Editing a nanobody against an actinomycete heme-binding protein

The target, a heme-binding protein from Actinomycetes or possibly one domain of it: MTEPSLETARTVAEAALAHARHLGINVSVCVVNSRGHELVTLRADGANWFTPGVARDKARTAAALRRDSGALDGMKGSYPELFRLIGEQLPFEPTTLPGGVVHEGETAWAVGVSGATPEQDVACARAGLSAV

The starting nanobody, numbered sequentially along its chain: QVQLQESGGGLVQPGGSLRLSCAASGRSISNADMSWFRQAPGKEREFVAVAMYGIGMNFYADSVQGRFTVSRDDAKNTVYLQMNSLKPEDTAVYYCAILIFLPSGGVKLYWGQGTQVTVSS

Predicted complex (target, then binder):
Amino acid sequence: MTEPSLETARTVAEAALAHARHLGINVSVCVVNSRGHELVTLRADGANWFTPGVARDKARTAAALRRDSGALDGMKGSYPELFRLIGEQLPFEPTTLPGGVVHEGETAWAVGVSGATPEQDVACARAGLSAV
Amino acid sequence: QVQLQESGGGLVQPGGSLRLSCAASGRSISNADMSWFRQAPGKEREFVAVAMYGIGMNFYADSVQGRFTVSRDDAKNTVYLQMNSLKPEDTAVYYCAILIFLPSGGVKLYWGQGTQVTVSS
């Protein structure tokens, strides 16, 4: 499977928001392709104004590094120079915040969620990816 | 279990070049972050370079940027470190490693046995 279509990205984003509604939380969701291009960004009513950008950063981090965004916390703590160097070479600043989840497949695209606890953000992201 | 075997170390004059190899067995490196570290006498082991899977980018410590190049040949299950413009301060045992970033936020490394590089006139 190549890059996700817009239709796939919308399905993922809406499923993530549906899970957030089930949990009683308000989040933003962003889906990016393997090159970090935003495909869909949705902010639920009540989510803070900055959460779409944070969701995007989480998604881009996960896609660019082919691993969930929260996995980078160990790198930042144990190898801060490596983390700094990665940030200098990417066209955006990577985040260590959980909630960016990579789609496991032939291409490494991703979804990011922001607005709740780290665990809830990840749960919404995984729920979104499970819809496809 | 994964095993990593470095080779290509030796004695070289300042300004010279060496190419290190790291052959992996026990797992494919195609989805692994392959890295080089080094340890000089009396110092802690320090990061040198990493070839991260899937992103087409390599990262280098400031001290070696522009002089060292890491590369990988996934078909041969091998990673390389080309070291140019060598300086006496590059003298160290060089280790190949697989970096694993744990979901818990920790880092785990699987180490090779190391190869000695000595830069001396």
């Amino acid at each position: 499977m190549t890059e996700p279509s817009l239709e796939t990205a919308r399905t993922v984003a809406e499923a993530a928001l549906a899970h957030a509604r089930h949990l009683g939380i308000n989040v933003s969701v962003c889906v990016v392709n393997s090159r970090g291009h935003e495909l869909v960004t949705l902010r639920a009513d009540g989510a803070n104004w900055f959460t779409p950008g944070v969701a995007r950063d989480k998604a881009r981090t996960a896609a660019a590094l082919r691993r969930d965004s929260g996995a980078l916390d160990g790198m930042k703590g144990s190898y801060p120079e490596l983390f700094r160097l990665i940030g200098e070479q990417l066209p955006f600043e990577p985040t260590t915040l959980p909630g960016g989840v990579v789609h496991e497949g032939e291409t490494a695209w991703a979804v990011g969620v922001s607005g709740a606890t780290p665990e809830q953000d990840v749960a919404c992201a995984r729920a979104g990816l499970s819809a496809v | 279990q994964v095993q990593l075997q470095e080779s290509g170390g030796g004695l070289v004059q300042p300004g010279g070049s060496l190419r290190l190899s790291c052959a992996a067995s026990g797992r494919s490196i195609s989805n692994a972050d392959m890295s080089w570290f080094r340890q000089a006498p009396g110092k802690e082991r320090e990061f040198v370079a990493v070839a991260m899977y899937g992103i087409g980018m390599n990262f280098y410590a400031d001290s070696v940027q522009g002089r060292f190049t890491v590369s990988r040949d996934d078909a041969k299950n091998t990673v390389y470190l080309q070291m140019n413009s060598l300086k006496p301060e590059d003298t160290a045992v060089y280790y190949c490693a697989i970096l694993i970033f744990l979901p818990s936020g920790g880092v785990k490394l699987y180490w090779g046995q190391g190869t000695q590089v000595t830069v001396s006139s």

All structures and binding effects described here are predicted by computation, and none is measured.

What does F101I do in the binder's CDR3, where F101 lies against target R67, A71 and M75? Predicted affinity holds about level, so the starting design remains the reference, the best so far against which each step is compared. Isoleucine keeps only A71, while binder I55 gains target R66, which may offset the loss.

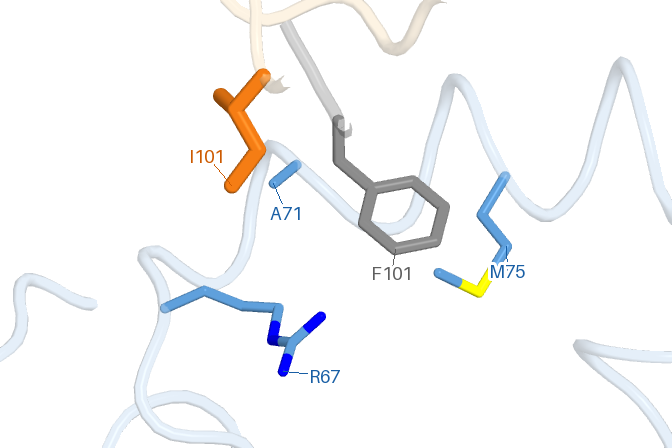
F101I beside target R67, A71 and M75, with the old side chain gray, the new one orange and target residues blue. Only one of the repeated predictions is pictured each time, with dashes for its possible hydrogen bonds; only those that persist from model to model count as bonds in the text.

How does I55L fare in CDR2, where I55 rests on target A64 and L65? Binding is predicted to stay much the same, and the edit is dropped. Leucine merely grazes target R66, suggesting that the original contacts contribute little.

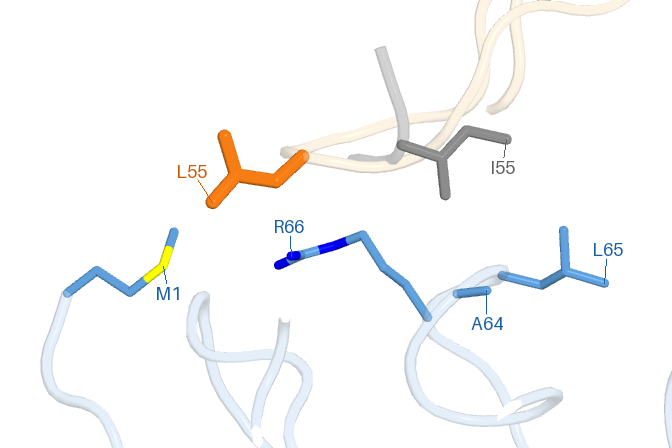
I55L with target A64, L65 and R66.

What happens with M57L, also in CDR2, where methionine touches target Q89? There is no clear predicted change, and the reference stays. Leucine finds no lasting partner on the target, so the Q89 contact is probably dispensable.

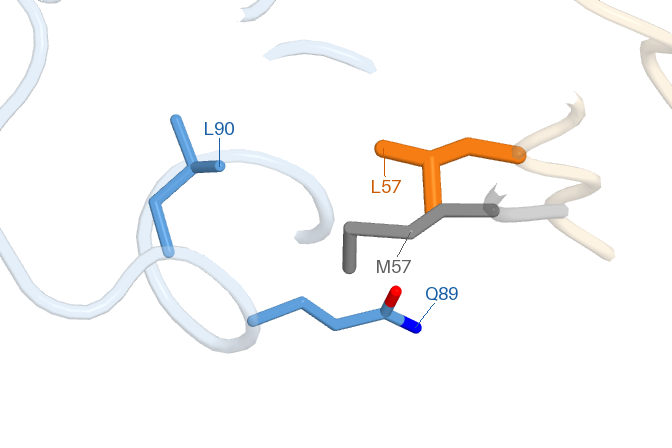
M57L near target Q89 and L90.

What follows from G105N, at a CDR3 glycine that forms a backbone hydrogen bond with target G74? The variant is expected to be a stronger binder and becomes the reference. The hydrogen bond disappears and asparagine makes no consistent target contact, so the contacts do not explain the result. A change in loop shape is one possibility.

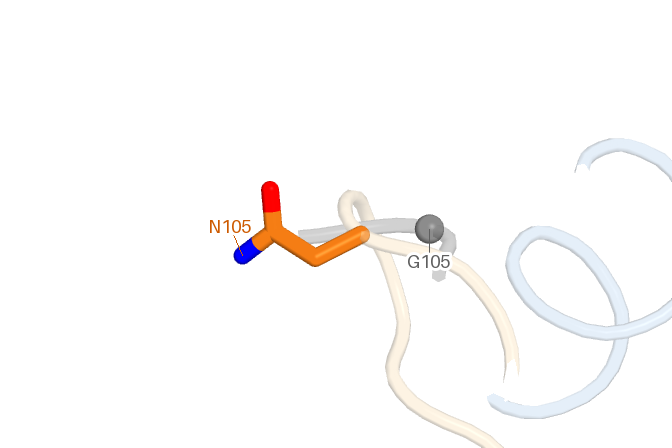
G105N, with the old binder overlaid on the new pose and no target residue near enough to draw.

What about F101Y, given that F101 now touches target A71 and M75? This edit is predicted to boost binding and is kept. Tyrosine rests on target A71 and R67 and hydrogen-bonds to R67. Hydrogen bonds also appear from binder S35 to target Y79 and from the backbone of binder G54 to target R66. Since phenylalanine and isoleucine perform alike here, the advantage probably comes from the hydroxyl, which suits a spot where nonpolar surface meets an arginine.

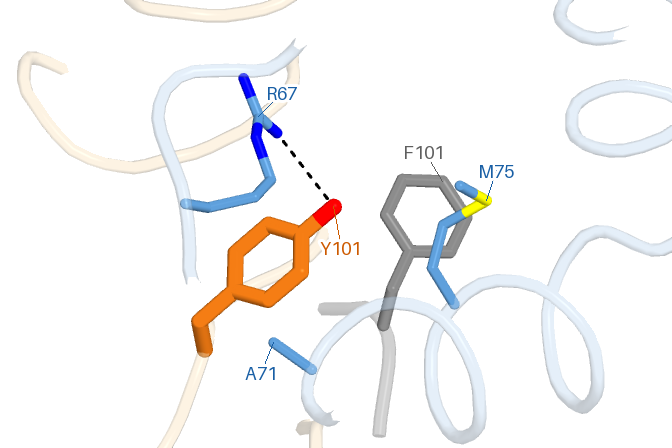
F101Y with target R67, A71 and M75, the old binder overlaid on the new pose.

How does the complex respond to V107T, at a CDR3 valine lying against target G74? Predicted affinity scarcely moves, and valine stays. Threonine keeps the G74 contact, likely because its compact, branched shape closely matches valine's.

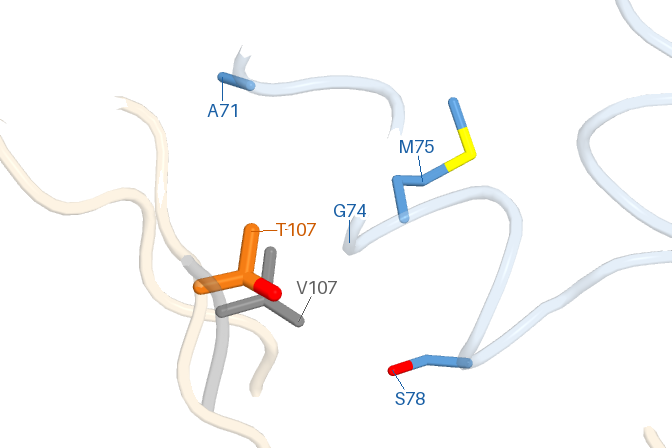
V107T beside target A71, G74, M75 and S78.

What is the effect of A97Y at the base of CDR3, where alanine only brushes target Y79? It is predicted to destabilize the complex and is discarded. The new ring does meet Y79, as does binder F47, but binder L99 and L109 both lose their hold on it. The added bulk seems to displace packing that serves better.

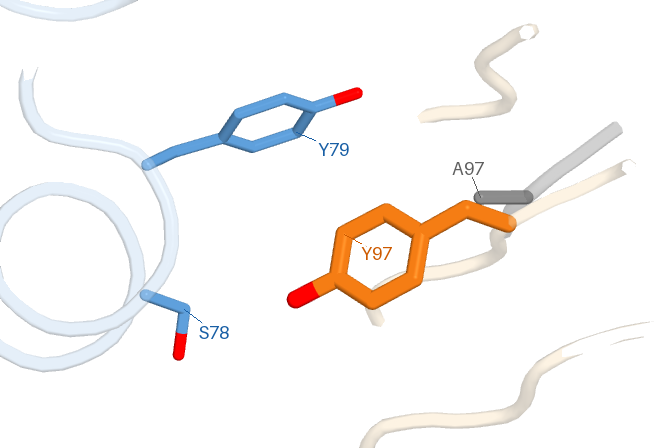
A97Y next to target S78 and Y79.

What does S35G do in CDR1, where serine touches and hydrogen-bonds to that same target Y79? Predicted affinity increases, and the edit joins the reference. Glycine has no stable contact with the target. Removing the side chain may let Y79 settle among the surrounding hydrophobic binder residues, although no new contact confirms this.

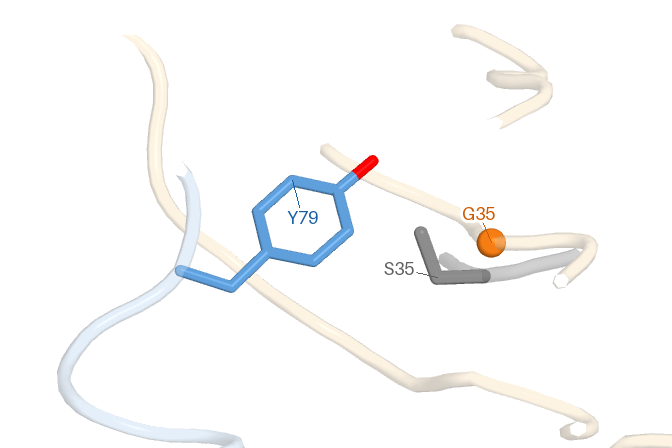
S35G beside target Y79.

What comes of S28N+N58T+S104G, which alters CDR1, CDR2 and CDR3 at residues with no regular target contact? The result is a predicted gain, and all three edits carry forward. The new residues do not engage the target either. However, binder D33, F37 and F47 gain target L82, E81 and Y79 respectively, while binder V50 loses L82 and binder N105 loses A71. The effect looks indirect and cannot be assigned to any one edit.

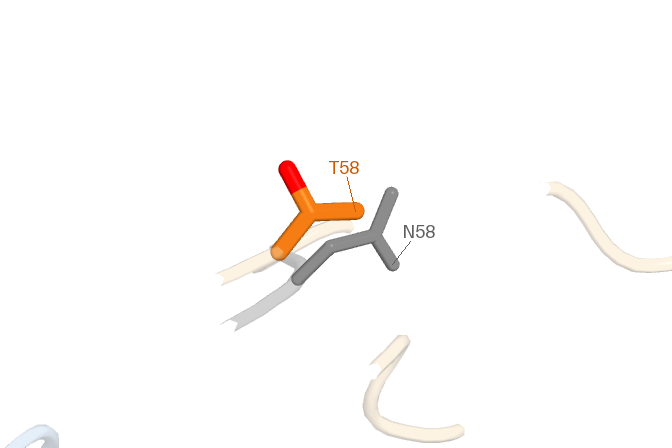
N58T, with no target residue close enough to be shown.

How does I29V+Y53W turn out? In the binder, CDR1 residue I29 has no persistent target contact, while CDR2 residue Y53 rests on target R67, bonds to it through its own backbone, and hydrogen-bonds to the backbone of target R66. The pair is predicted to stabilize the complex and is adopted. V29 also stays clear of the target. W53 keeps the bond to R67 and lies against R66 instead of hydrogen-bonding to it. A broad aromatic ring is a plausible partner for arginine, but this step cannot separate the two edits.

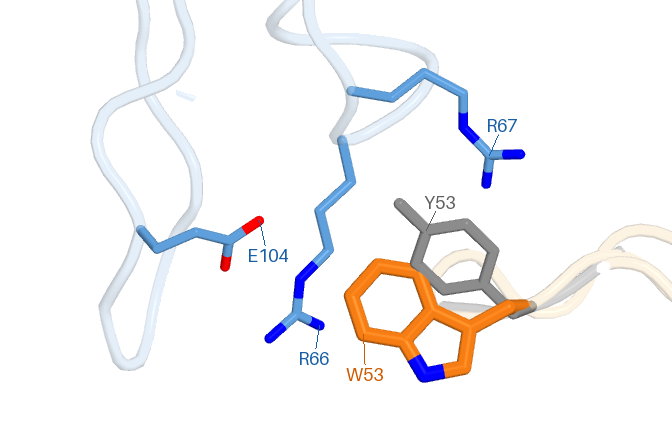
Y53W with target R66, R67 and E104.

What happens with G54S+I55L+V107N, when the backbone of binder G54 bonds to target R66, I55 touches target L65, and V107 covers target A71 and G74? Predicted affinity decreases sharply, and the reference is unchanged. S54 touches R66 without the backbone bond, L55 keeps L65, and N107 leaves its helix patch to meet R67 and hydrogen-bond to the R66 backbone. The whole binder shifts. Because I55L alone was neutral on the starting design, the other two edits are likelier causes, though neither is isolated.

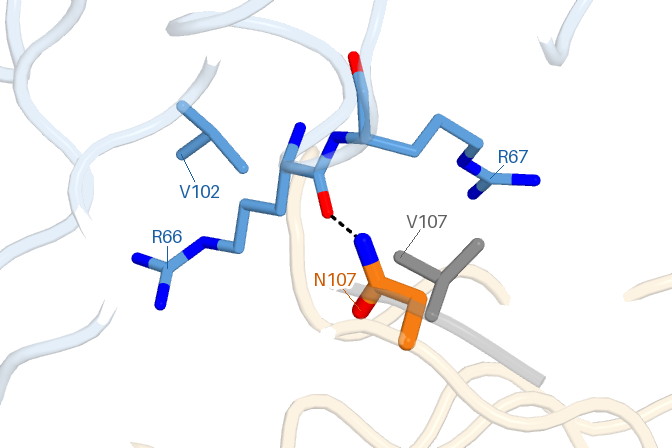
V107N with target R66, R67 and V102, the old binder overlaid on the new pose.

What does I55T do by itself, at an isoleucine resting on target L65? The variant is expected to bind about as well as the reference and is not retained. Threonine touches both L65 and target R66. Together with the leucine result, this suggests a position that depends little on exact shape or hydrophobicity.

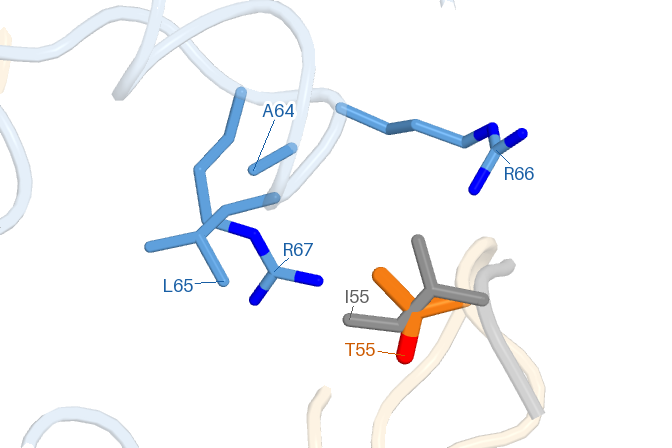
I55T near target A64, L65, R66 and R67.

How does V107L fare, with valine sitting on target A71 and G74? It brings a large predicted loss and is set aside. Leucine moves off that patch onto target Y79, and binder D33, F37 and F47 lose target L82, E81 and Y79 respectively. Alanine and glycine let a partner come very close to the helix, which probably suits short, branched valine or threonine better than a longer side chain.

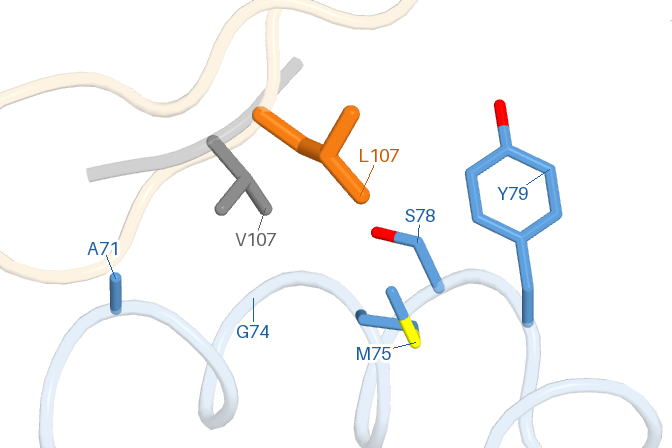
V107L among target A71, G74, M75, S78 and Y79.

What is the result of W53E, where tryptophan lies on target R66 and its backbone bonds to target R67? The variant is expected to be a much weaker binder, so tryptophan stays. Glutamate retains the backbone bond but loses the R66 packing and forms no salt bridge with either arginine. Aromatic surface appears to matter more here than opposite charge, and nearby target E104 may also disfavor an acid.

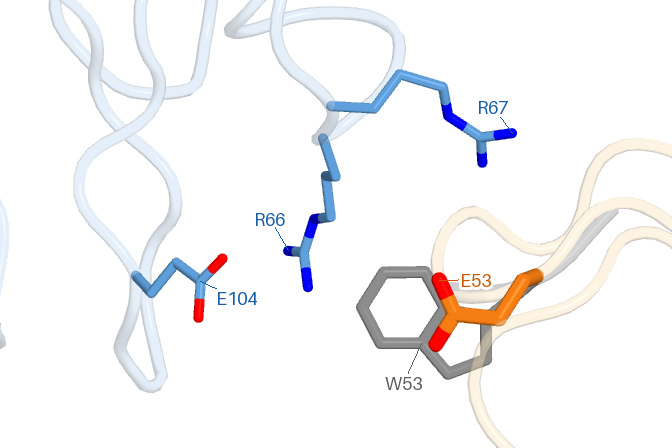
W53E with target R66, R67 and E104.

What about M52L in CDR2, where methionine nestles against target L82 and I86? The edit is predicted to diminish binding greatly and is rejected. Leucine makes only glancing contact with target L65 and I86, and the binder changes position. Methionine's long, flexible, unbranched chain probably reaches into this hydrophobic patch in a way leucine cannot.

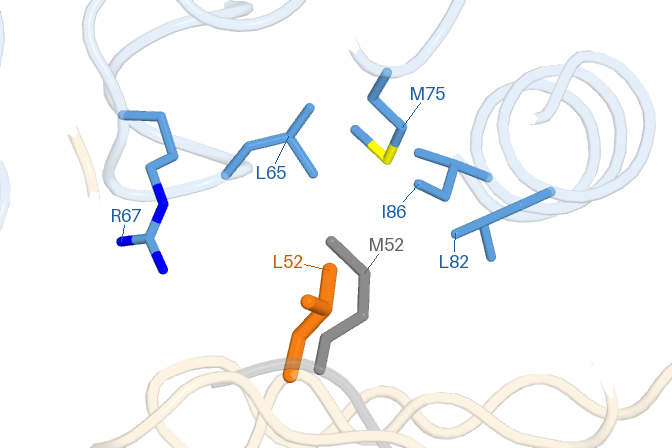
M52L among target L65, R67, M75, L82 and I86.

How does G54R play out, at the glycine whose backbone bonds to target R66? Predicted affinity falls steeply, and glycine remains. Arginine keeps that bond, adds another to the R66 backbone and forms a salt bridge with target E104, but it also brings positive charge close to R66. The binder shifts, losing the same contacts with target Y79, E81 and L82 as in the step containing G54S. This turn may need glycine's small size or backbone freedom, with charge repulsion an added cost for arginine.

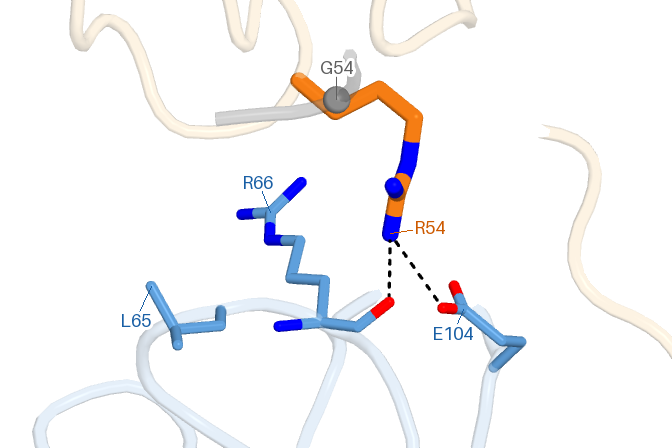
G54R beside target L65, R66 and E104.

The best design overall carries S28N+I29V+S35G+Y53W+N58T+F101Y+S104G+G105N. It is expected to be a far stronger binder than the starting nanobody, and its interface is modelled with confidence.

Its sequence is: QVQLQESGGGLVQPGGSLRLSCAASGRNVSNADMGWFRQAPGKEREFVAVAMWGIGMTFYADSVQGRFTVSRDDAKNTVYLQMNSLKPEDTAVYYCAILIYLPGNGVKLYWGQGTQVTVSS

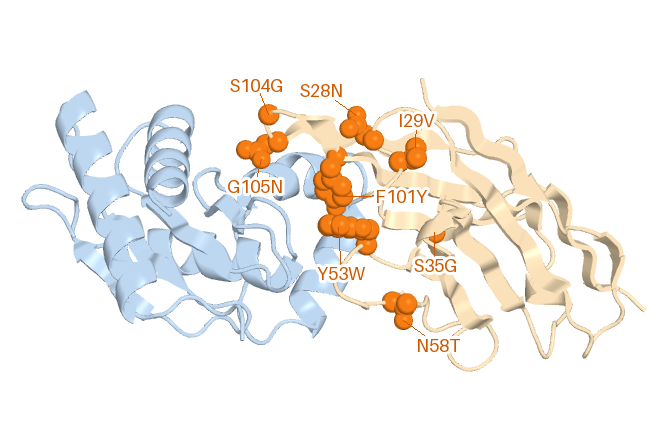
The final complex, with the target pale blue, the binder pale orange and side chains that differ from the start as orange spheres.

At the target's R66 and R67 loop, the predictions favor aromatic packing supported by hydrogen bonds: tryptophan or tyrosine at binder position 53, glycine at 54 and tyrosine at 101. Binder D33, never varied, supplies a salt bridge to R67. Along the target's helices they favor well-fitted, mostly hydrophobic side chains, with methionine at binder 52 against L82 and I86, and valine or threonine at binder 107 against A71 and G74. Binder F59, also never varied, covers target L82, L85, I86 and Q89.

Target Y79 is surrounded by binder F37, F47, V50, L99 and L109, and the predictions favor leaving it room with glycine at binder 35 and alanine at 97. They also prefer asparagine to glycine at binder 105, for no clear reason, while 55 and 57 tolerate the substitutions tried. The edits to avoid, on these predictions, are added bulk at binder 97 or 107, leucine at 52, glutamate at 53 and arginine at 54. A new contact, even a salt bridge, seems to be worth little when it disturbs the packing already in place.